# Reshaping a minibinder for a loop-rich site on 2-ODD-C23.2

A tyrosine on a surface loop marks this site on homoarginine-6-hydroxylase 2-ODD-C23.2 from Arabidopsis thaliana. Around it lie a phenylalanine from another loop and a scattering of charged side chains. The binder is a helical miniprotein of 114 residues.

Target sequence: MVIYHRKVVFTYVRAKRFYHFLNIEMVTDFKSLLPVIDISPLLAKCDDFDMAEDAGVVEVVGKLDRACRDVGFFYVIGHGISDDLINKVKEMTHQFFELPYEEKLKIKITPTAGYRGYQRIGVNFTSGKQDMHEAIDCYREFKQGKHGDIGKVLEGPNQWPGNPQEYKDLMEKYIKLCTDLSRNILRGISLALGGSPYEFEGKMLRDPFWVMRIIGYPGVNQENVIGCGAHTDYGLLTLINQDDDKTALQVKNVDGDWIPAIPIPGSFICNIGDMLTILSNGVYQSTLHKVINNSPKYRVCVAFFYETNFEAEVEPLDIFKEKHPRKETSQVAKRVVYGQHLINKVLTTFANLVENS

Starting binder sequence: DERVKRLIELAEELLKEAEELIKNGDLEELIKAAEWLLLEVKYLIFLARMLMEQGDLEAARRLLQLATELINLAQEIVDLALKLNPDSEEAKRLLEEVKKLIDRLEQLLEEIKN

Predicted structure:
Amino acid sequence: MVIYHRKVVFTYVRAKRFYHFLNIEMVTDFKSLLPVIDISPLLAKCDDFDMAEDAGVVEVVGKLDRACRDVGFFYVIGHGISDDLINKVKEMTHQFFELPYEEKLKIKITPTAGYRGYQRIGVNFTSGKQDMHEAIDCYREFKQGKHGDIGKVLEGPNQWPGNPQEYKDLMEKYIKLCTDLSRNILRGISLALGGSPYEFEGKMLRDPFWVMRIIGYPGVNQENVIGCGAHTDYGLLTLINQDDDKTALQVKNVDGDWIPAIPIPGSFICNIGDMLTILSNGVYQSTLHKVINNSPKYRVCVAFFYETNFEAEVEPLDIFKEKHPRKETSQVAKRVVYGQHLINKVLTTFANLVENS
Amino acid sequence: DERVKRLIELAEELLKEAEELIKNGDLEELIKAAEWLLLEVKYLIFLARMLMEQGDLEAARRLLQLATELINLAQEIVDLALKLNPDSEEAKRLLEEVKKLIDRLEQLLEEIKN
């Protein structure tokens, strides 16, 4: 795995050097490329109490800081999750979405299912424009009563496909690995902001909620079909596992240009969300992104959203207010209750889905 | 200073919660409590090292003493978890982490004396 990623990087460097040798300047605008970050030095030390002093960790932290200050999106390699698992998640998802519509509807999203389950093509809208995708919505499961009356809305198990039969076990293993990976990346991000490794593991952050959207984009015969309209992510960190043979994800850079997130096999695409923007006192900004489909091929994307604790009252962390003070700004520090916002979003999305069916 | 006061308050709250879990908690709850105590210990050690670099040895010593109280409680919780299930790989891992952190705390407290 590590060798494969290094070969991809070396191949790119060789191509650039080859064009220079032929006295042909490469016209590639490097502002149009997302950073590729090998986090294996971070992962090797992330459980050590002195990780902040390790030279490999310091190097990764620097790359995370630059990526999060700039575009807020980056590829993650050296993450330790096997290619077999990453690919199997997509393969089984393809198999489910290939089933007849009536089979997929057996796990359709309903209030009695805790707003978990399948959504058909064409019922989702972003900024008033139809999103051409189908999806399965999954949320962290929790004991009845744990989150009071507010959390009651999301109580109950996720609705996993029964076909393929092993889908549930695969996805639950995948979710645990993504949760651990996200936590370890956030330790690097915490250091990048000038805190301890553990600033995103405080009382209101150390038992994170998560959301997963398993998305299918049907093939199209026309250009510029909106698969998912422009948006920012709400939580802390998103890990994206997508099909690697078509480019559809676009990211808005600091210059206001939409740049493609070209898939890199074996990598995750990683981006920061709105809660991280708040917690960092605005140092890192969540990034607009969209999915524009130009391919006749069906395309799968599995998005894992690492969030705060359900009960978290989210405001800028004191250490980051001290290290990155904001003068005469608006009240960026407006207090946000994560679970209440999530439930409001869930209820609003479902009401719109029913209205547009 | 304000962060130190808030950390002490959080540590006291965690001590209260852990005492209830020792009396009434099952294996899963004990393991989770130990994990959170050890996380707090790591944070206190990080801040103590920063204070030592700044020359504020008295504040650093106070944080290390608080970390010592938390690690002793974490050890008690891990010992109880191992009593409930001696084959728990999670509890065995936590016991090793407790030992490493105790060694580190002793090392830092010795450095302050010099």
């Amino acid at each position: 795995m590590v060798i494969y990623h290094r070969k991809v990087v070396f191949t790119y460097v060789r191509a650039k050097r080859f064009y220079h040798f032929l006295n042909i300047e490469m016209v590639t605008d490097f502002k149009s490329l997302l950073p590729v970050i090998d986090i294996s030095p971070l992962l090797a030390k992330c459980d050590d109490f002195d990780m902040a002093e390790d030279a490999g960790v310091v190097e990764v932290v620097g790359k995370l800081d630059r990526a999060c200050r700039d575009v807020g999106f980056f590829y993650v390699i050296g993450h330790g999750i096997s290619d077999d698992l990453i690919n199997k998640v997509k393969e089984m998802t393809h198999q489910f979405f290939e089933l007849p519509y009536e089979e997929k509807l057996k796990i359709k999203i309903t209030p009695t299912a805790g707003y978990r389950g399948y959504q058909r093509i064409g019922v989702n809208f972003t900024s008033g424009k139809q999103d051409m995708h189908e999806a399965i919505d999954c949320y962290r499961e929790f004991k009845q009563g744990k989150h009071g009356d507010i959390g009651k809305v999301l109580e109950g198990p996720n609705q996993w496909p029964g076909n393929p039969q092993e889908y549930k076990d695969l996805m639950e293993k995948y979710i645990k690995l993504c949760t651990d990976l996200s936590r370890n990346i956030l330790r690097g991000i915490s250091l990048a902001l000038g805190g301890s490794p553990y600033e995103f593991e405080g009382k209101m952050l150390r038992d994170p909620f998560w959301v997963m959207r398993i998305i299918g984009y049907p093939g199209v015969n026309q250009e510029n079909v909106i698969g998912c309209g422009a948006h920012t992510d709400y939580g802390l960190l998103t890990l994206i596992n997508q099909d690697d043979d078509k480019t559809a994800l676009q990211v808005k850079n600091v210059d206001g240009d939409w740049i493609p997130a070209i898939p890199i096999p074996g990598s995750f695409i990683c981006n920061i969300g709105d809660m991280l923007t708040i917690l960092s006192n605005g140092v890192y900004q969540s990034t607009l992104h969209k999915v524009i489909n130009n391919s006749p091929k069906y395309r799968v994307c599995v998005a894992f959203f690492y969030e705060t604790n359900f009960e978290a009252e989210v405001e800028p962390l004191d250490i980051f207010k001290e290290k990155h003070p904001r003068k005469e700004t608006s009240q960026v520090a407006k207090r946000v209750v994560y679970g209440q916002h999530l439930i409001n979003k869930v209820l609003t999305t479902f009401a719109n889905l029913v209205e547009n069916s | 200073d304000e962060r130190v006061k808030r950390l002490i308050e959080l540590a006291e709250e965690l001590l209260k919660e852990a005492e209830e879990l020792i009396k009434n908690g099952d294996l899963e709850e004990l393991i989770k409590a130990a994990e959170w105590l050890l996380l707090e210990v790591k944070y206190l050690i990080f801040l103590a090292r920063m204070l030592m670099e700044q020359g504020d040895l008295e504040a650093a010593r106070r944080l290390l003493q608080l970390a010592t109280e938390l690690i002793n409680l974490a050890q008690e919780i891990v010992d109880l978890a191992l009593k409930l299930n001696p084959d728990s790989e999670e509890a065995k891992r936590l016991l090793e982490e407790v030992k490493k952190l105790i060694d580190r705390l002793e090392q830092l407290l010795e450095e302050i004396k010099n």

All structures and outcomes here are computed, so they are plausible predictions that no measurement has confirmed.

At the start, binder helix 2 surrounds the target's Tyr198 with Leu39, Lys42 and Tyr43. Helix 1 reaches target Lys203, and helix 4 rests against target Phe49. Each trial makes its replacements on the running best, initially this starting design.

## Trial 1: L10W + L30A

L10W + L30A is predicted to be neutral. On binder helix 1, Leu10 lies against target Lys203, and the larger tryptophan keeps that contact while extending to Gly202. Binder position 30, on helix 2, makes no lasting contact as leucine or alanine. Covering more of the loop brings no evident gain, and neither replacement is kept.

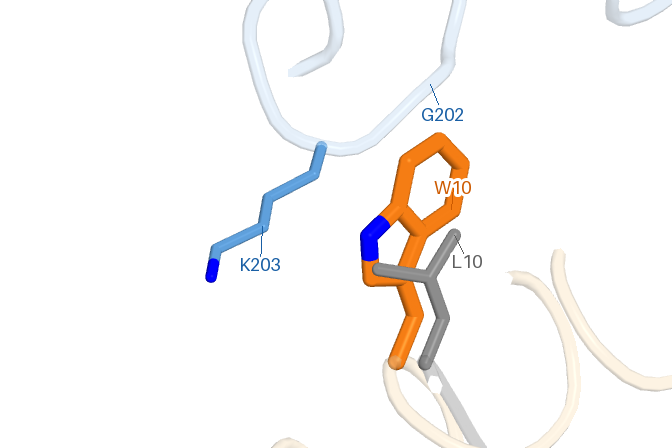
L10W beside target Gly202 and Lys203, with the old side chain in gray, the new one in orange and target residues in blue. In every panel, a dashed line is a polar contact in that particular model; the text follows the consensus of the predictions, so the two can differ.

## Trial 2: L10R + L30A + L47A

By the model, L10R + L30A + L47A makes the design slightly more likely to bind. Binder Arg10 gives up the leucine's contact with target Lys203, while positions 30 and 47 on helix 2 have no regular partner before or after. Binder Tyr43 also leaves target Ser196. These losses do not explain the small gain. All three replacements enter the running best.

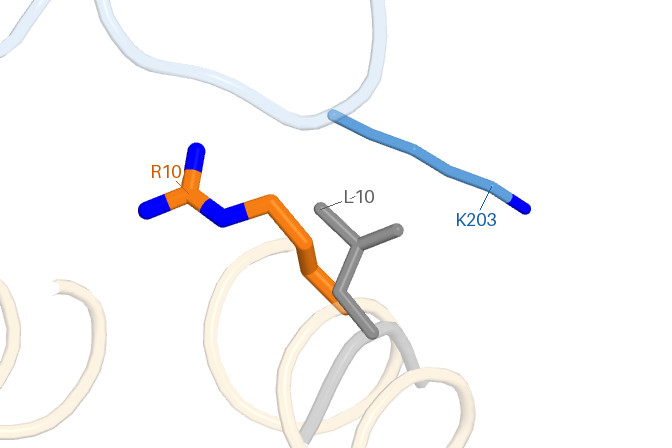
L10R near target Lys203.

## Trial 3: R10M + E13Y + A47L

R10M + E13Y + A47L is predicted to weaken binding. Binder Met10 regains contact with target Lys203, but Tyr13 cannot form the salt bridge that Glu13 makes to that lysine. The restored Leu47 does not engage the target. Binder Glu17 also loses its bridge to target Arg206. Lost charge pairing on helix 1 may outweigh the easing of some repulsion along helix 2, and the set is dropped.

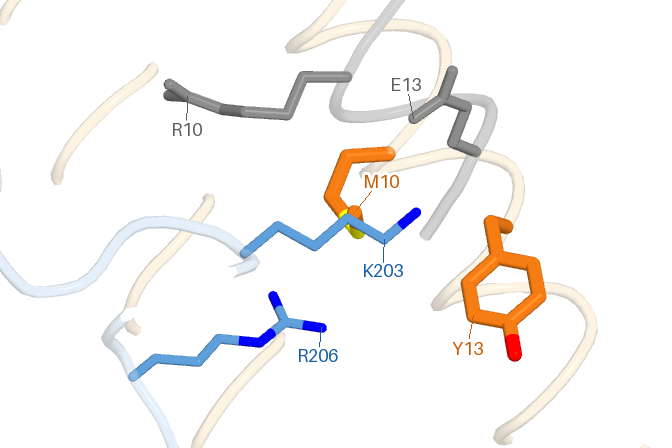
R10M and E13Y with target Lys203 and Arg206.

## Trial 4: L39I + L101A

L39I + L101A is predicted to strengthen binding greatly. Both binder positions keep their partners: Ile39 on helix 2 sits against target Tyr198 and Glu201, and Ala101 on helix 4 against target Phe49. The new contacts arise elsewhere. Binder Lys42 now meets Phe49 and hydrogen-bonds to the backbone of target Asp47, while binder Arg6 settles against target Asp318.

A differently branched side chain at 39 and a smaller one at 101 may let the helices seat more closely, though their contributions cannot be separated. Both are carried forward.

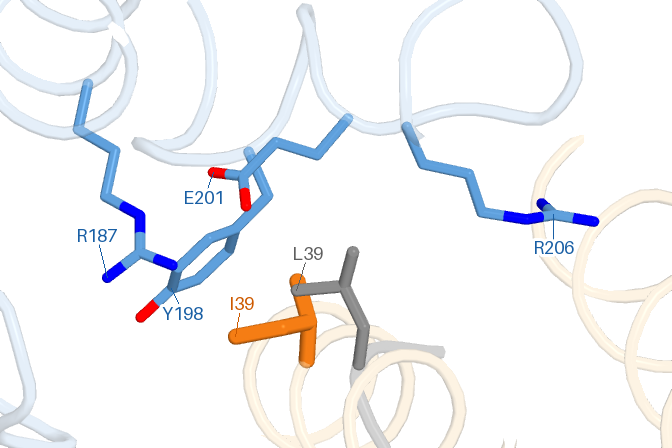
L39I among target Arg187, Tyr198, Glu201 and Arg206.

## Trial 5: K5E + A33M + A47Y

With K5E + A33M + A47Y, predicted binding is about unchanged. Unlike alanine, binder Tyr47 reaches the target, hydrogen-bonding to Glu199 and the Ser196 backbone and touching Ile319. However, binder Tyr43 loses its own hydrogen bond to Glu199, so one tyrosine may simply be taking over from another. Binder positions 5 and 33 stay out of regular contact. The running best stands.

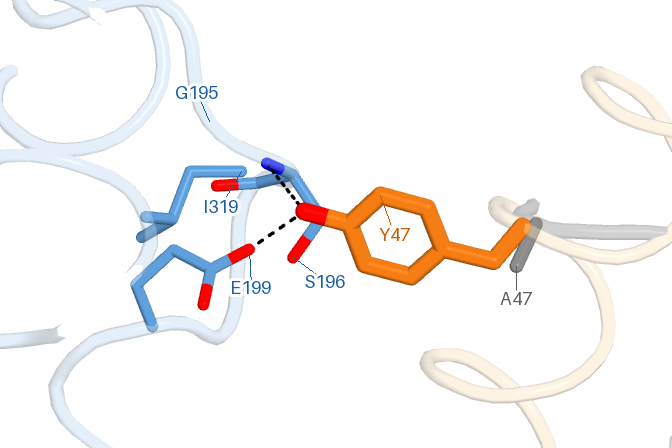
A47Y with target Gly195, Ser196, Glu199 and Ile319.

## Trial 6: R6Y + E13Q + E17T

The prediction for R6Y + E13Q + E17T is neutral. These helix 1 replacements remove salt bridges from binder Arg6 to target Asp318 and Glu322, from binder Glu13 to target Lys203, and from binder Glu17 to target Arg206. New bridges may compensate, as binder Arg3 pairs with target Glu199 and binder Glu40 with Arg206. Long, charged surface side chains often trade partners in this way. Nothing is kept.

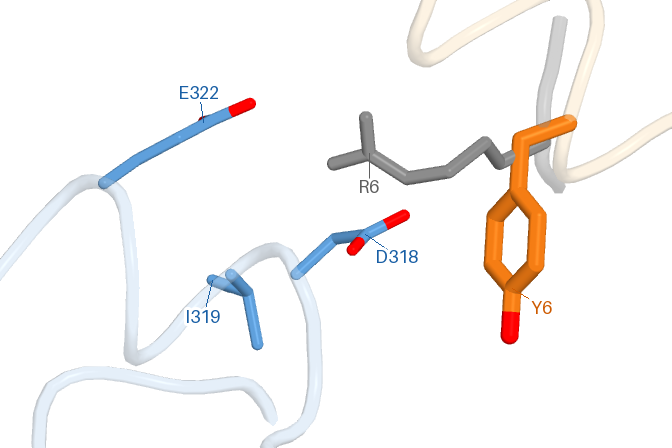
R6Y near target Asp318, Ile319 and Glu322.

## Trial 7: K5E + E12R + A47Y

K5E + E12R + A47Y leaves the design about as likely to bind, by the model. The charge reversals at binder positions 5 and 12 on helix 1 find no steady partner. Binder Tyr47 again bonds to target Glu199 and the Ser196 backbone, and binder Tyr43 again gives up its bond to Glu199, suggesting another even exchange. The running best is unchanged.

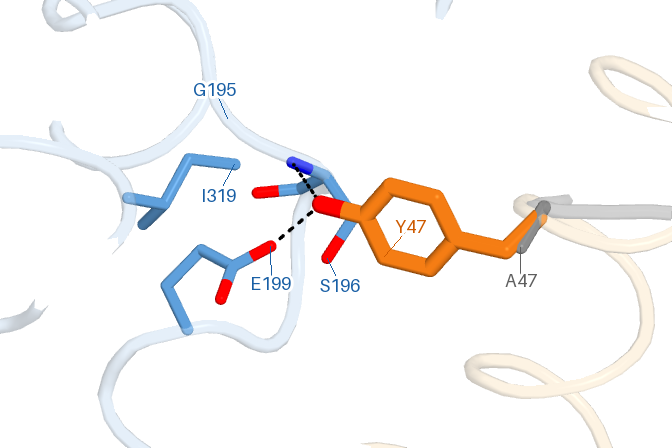
A47Y alongside target Gly195, Ser196, Glu199 and Ile319.

## Trial 8: E35D + E40D

E35D + E40D is predicted to be neutral. Each replacement shortens an acidic side chain on binder helix 2 by one carbon. Position 35 remains unengaged, whereas Asp40 gains a salt bridge to target Arg206. Binder Arg3 pairs with target Glu199, but binder Arg6 lets go of target Asp318 and Glu322. The gains and losses may cancel, and the pair is set aside.

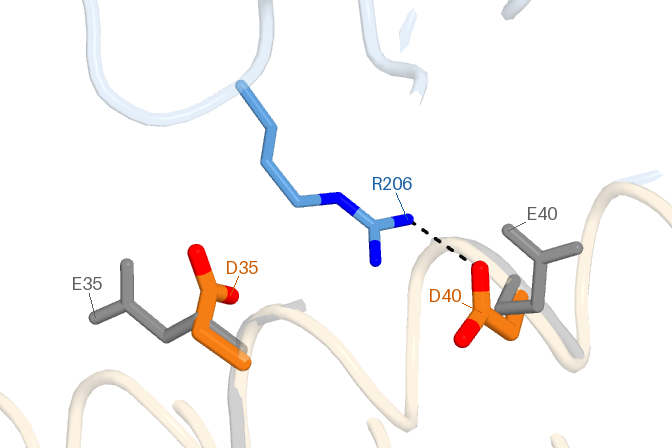
E40D and E35D with target Arg206.

## Trial 9: D1S + I45F + A47Y

D1S + I45F + A47Y is predicted to be beneficial. On binder helix 2, Phe45 lies against target Phe49 as the isoleucine does, but offers an aromatic partner for its ring. Binder Tyr47 bonds to the target's Ser196 backbone and takes over Glu199 from binder Tyr43. Position 1, at the binder's tip, stays free. Elsewhere, binder Arg3 and Glu40 gain salt bridges to target Glu322 and Arg206, respectively.

Since the earlier sets containing A47Y are neutral, ring pairing is a tempting explanation, but this trial does not isolate it. All three replacements join the running best.

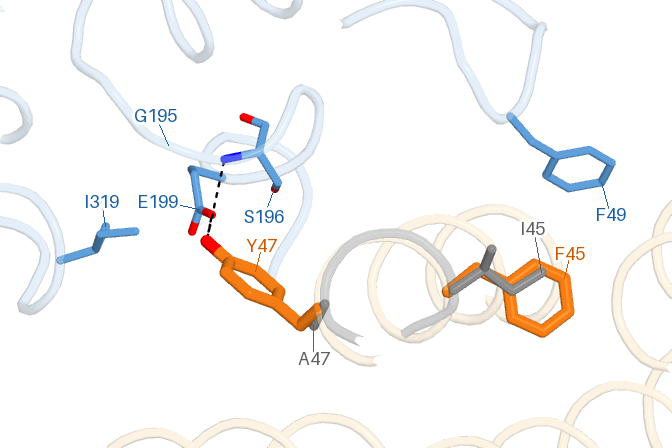
A47Y and I45F with target Phe49, Ser196, Glu199 and Ile319.

## Trial 10: E13Q + E35D + E40D

By the model, E13Q + E35D + E40D makes the design less likely to bind. The binder's uncharged Gln13 loses the salt bridge to target Lys203, although binder Glu17 picks it up. Asp40 only preserves the bridge to target Arg206 that Glu40 now makes, and Asp35 has no partner. Binder Arg6 leaves target Asp318, and binder Arg10 loses a hydrogen bond to the target's Tyr198 backbone. A looser helix 1 may be the cause, and the set is discarded.

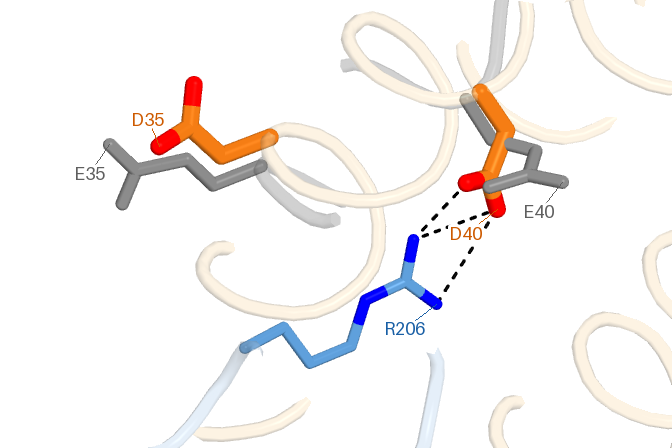
E40D and E35D shown with target Arg206.

## Trial 11: E9R + E35D

E9R + E35D has little predicted effect on binding. Neither binder position 9 on helix 1 nor position 35 holds on to the target, before or after. Binder Phe46 and Tyr47 pick up extra contact with the target, without evident benefit. The running best stays.

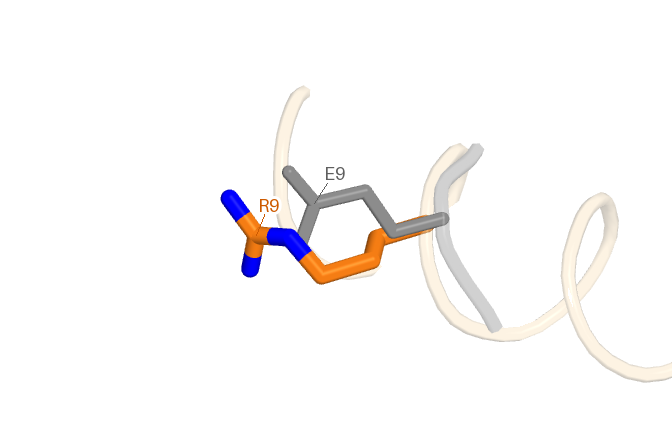
E9R, with no target residue close enough to be drawn.

## Trial 12: R6V + K42N

R6V + K42N is predicted to be deleterious. Binder Val6 only grazes target Asp318 and cannot replace the arginine's salt bridges to Asp318 and Glu322. Binder Asn42 still touches target Phe49 and Tyr198, but this shorter side chain loses the hydrogen bond to the Asp47 backbone. Because removing Arg6 is tolerated in trial 6, suspicion falls on position 42, though the background differs and either replacement could contribute. Both are dropped.

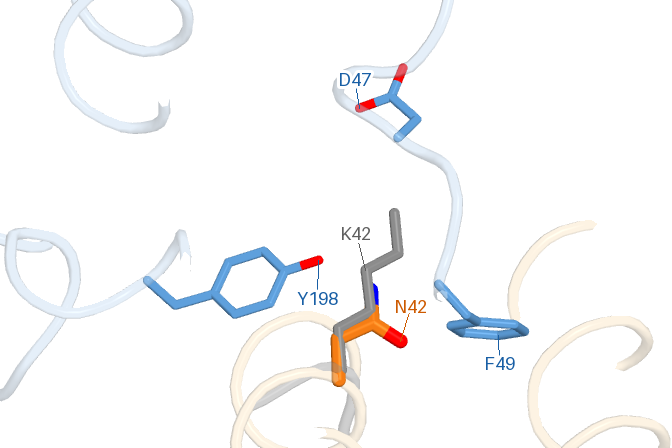
K42N with target Asp47, Phe49 and Tyr198.

## Trial 13: E35D + E40D + L80A

Weaker binding is predicted for E35D + E40D + L80A. Binder Asp40 keeps the bridge to target Arg206, while positions 35 and 80 have no stable contact. As in trial 10, binder Arg6 parts from target Asp318 and binder Arg10 from the target's Tyr198 backbone. The shortened acids shared by both trials may shift the binder, although they are neutral on the earlier design in trial 8. Trimming Leu80 on helix 3 might also disturb the binder's own packing. None is kept.

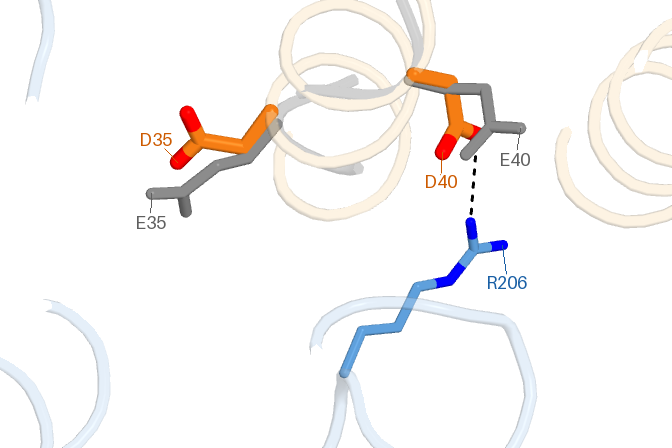
The E40D and E35D side chains and target Arg206.

## Trial 14: K5E + E35D + V78I

K5E + E35D + V78I is predicted to be neutral. Binder Asp35 just brushes target Arg183, and positions 5 and 78, the latter on helix 3, remain unengaged. Binder Arg3 loses its salt bridge to target Glu322, while binder Tyr47 gains contact with target Ile319. The running best is retained.

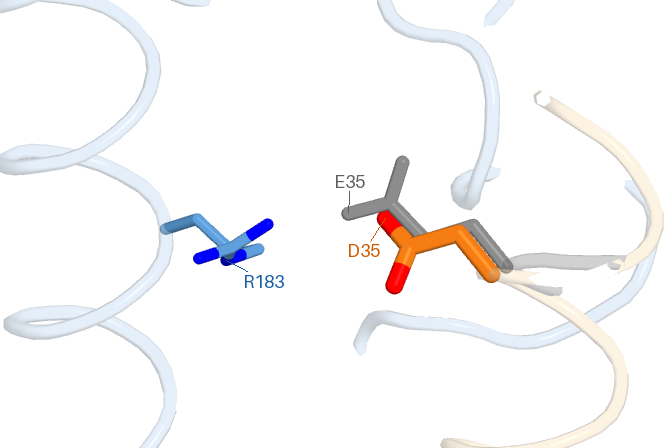
E35D near target Arg183.

## The final design

The overall best is the design from trial 9, carrying D1S + L10R + L30A + L39I + I45F + L47Y + L101A relative to the start. By the model, it is far more likely to bind than the starting design, and its interface is predicted with confidence.

Final binder sequence: SERVKRLIERAEELLKEAEELIKNGDLEEAIKAAEWLLIEVKYLFFYARMLMEQGDLEAARRLLQLATELINLAQEIVDLALKLNPDSEEAKRLLEEVKKAIDRLEQLLEEIKN

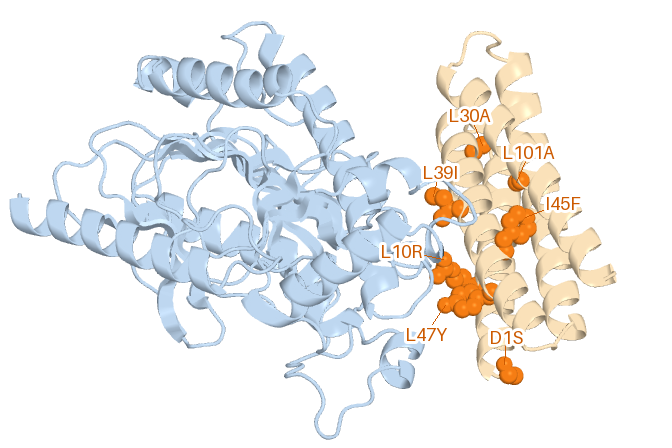
The final complex, with the target in pale blue, the binder in pale orange and side chains that differ from the start as orange spheres.

## What this target wants from a binder

The predictions favor close packing around target Tyr198 and Phe49. Binder Ile39, Lys42 and Tyr43 cover the tyrosine, while Phe45 and helix 4 meet the phenylalanine. The largest gain comes with isoleucine at 39 and alanine at 101 together, suggesting that fit matters more than bulk. Position 42 appears to suit a long hydrogen-bond donor that reaches the target's Asp47 backbone. Binder Tyr47 can bond to target Ser196 and Glu199, but accompanies a gain only alongside Phe45 and Ser1.

Around this core, the favored design matches charges: binder Arg3 and Arg6 face the acidic target helix bearing Asp318 and Glu322, and binder Glu13 and Glu40 face target Lys203 and Arg206. Some of these pairings can be exchanged, but no set that removes Arg6 or Glu13 improves predicted binding. The predictions argue against shortening Arg6 and Lys42 together, and against sets that shorten both Glu35 and Glu40 once Glu40 reaches its partner. They show no benefit from sets that reverse charges away from the interface.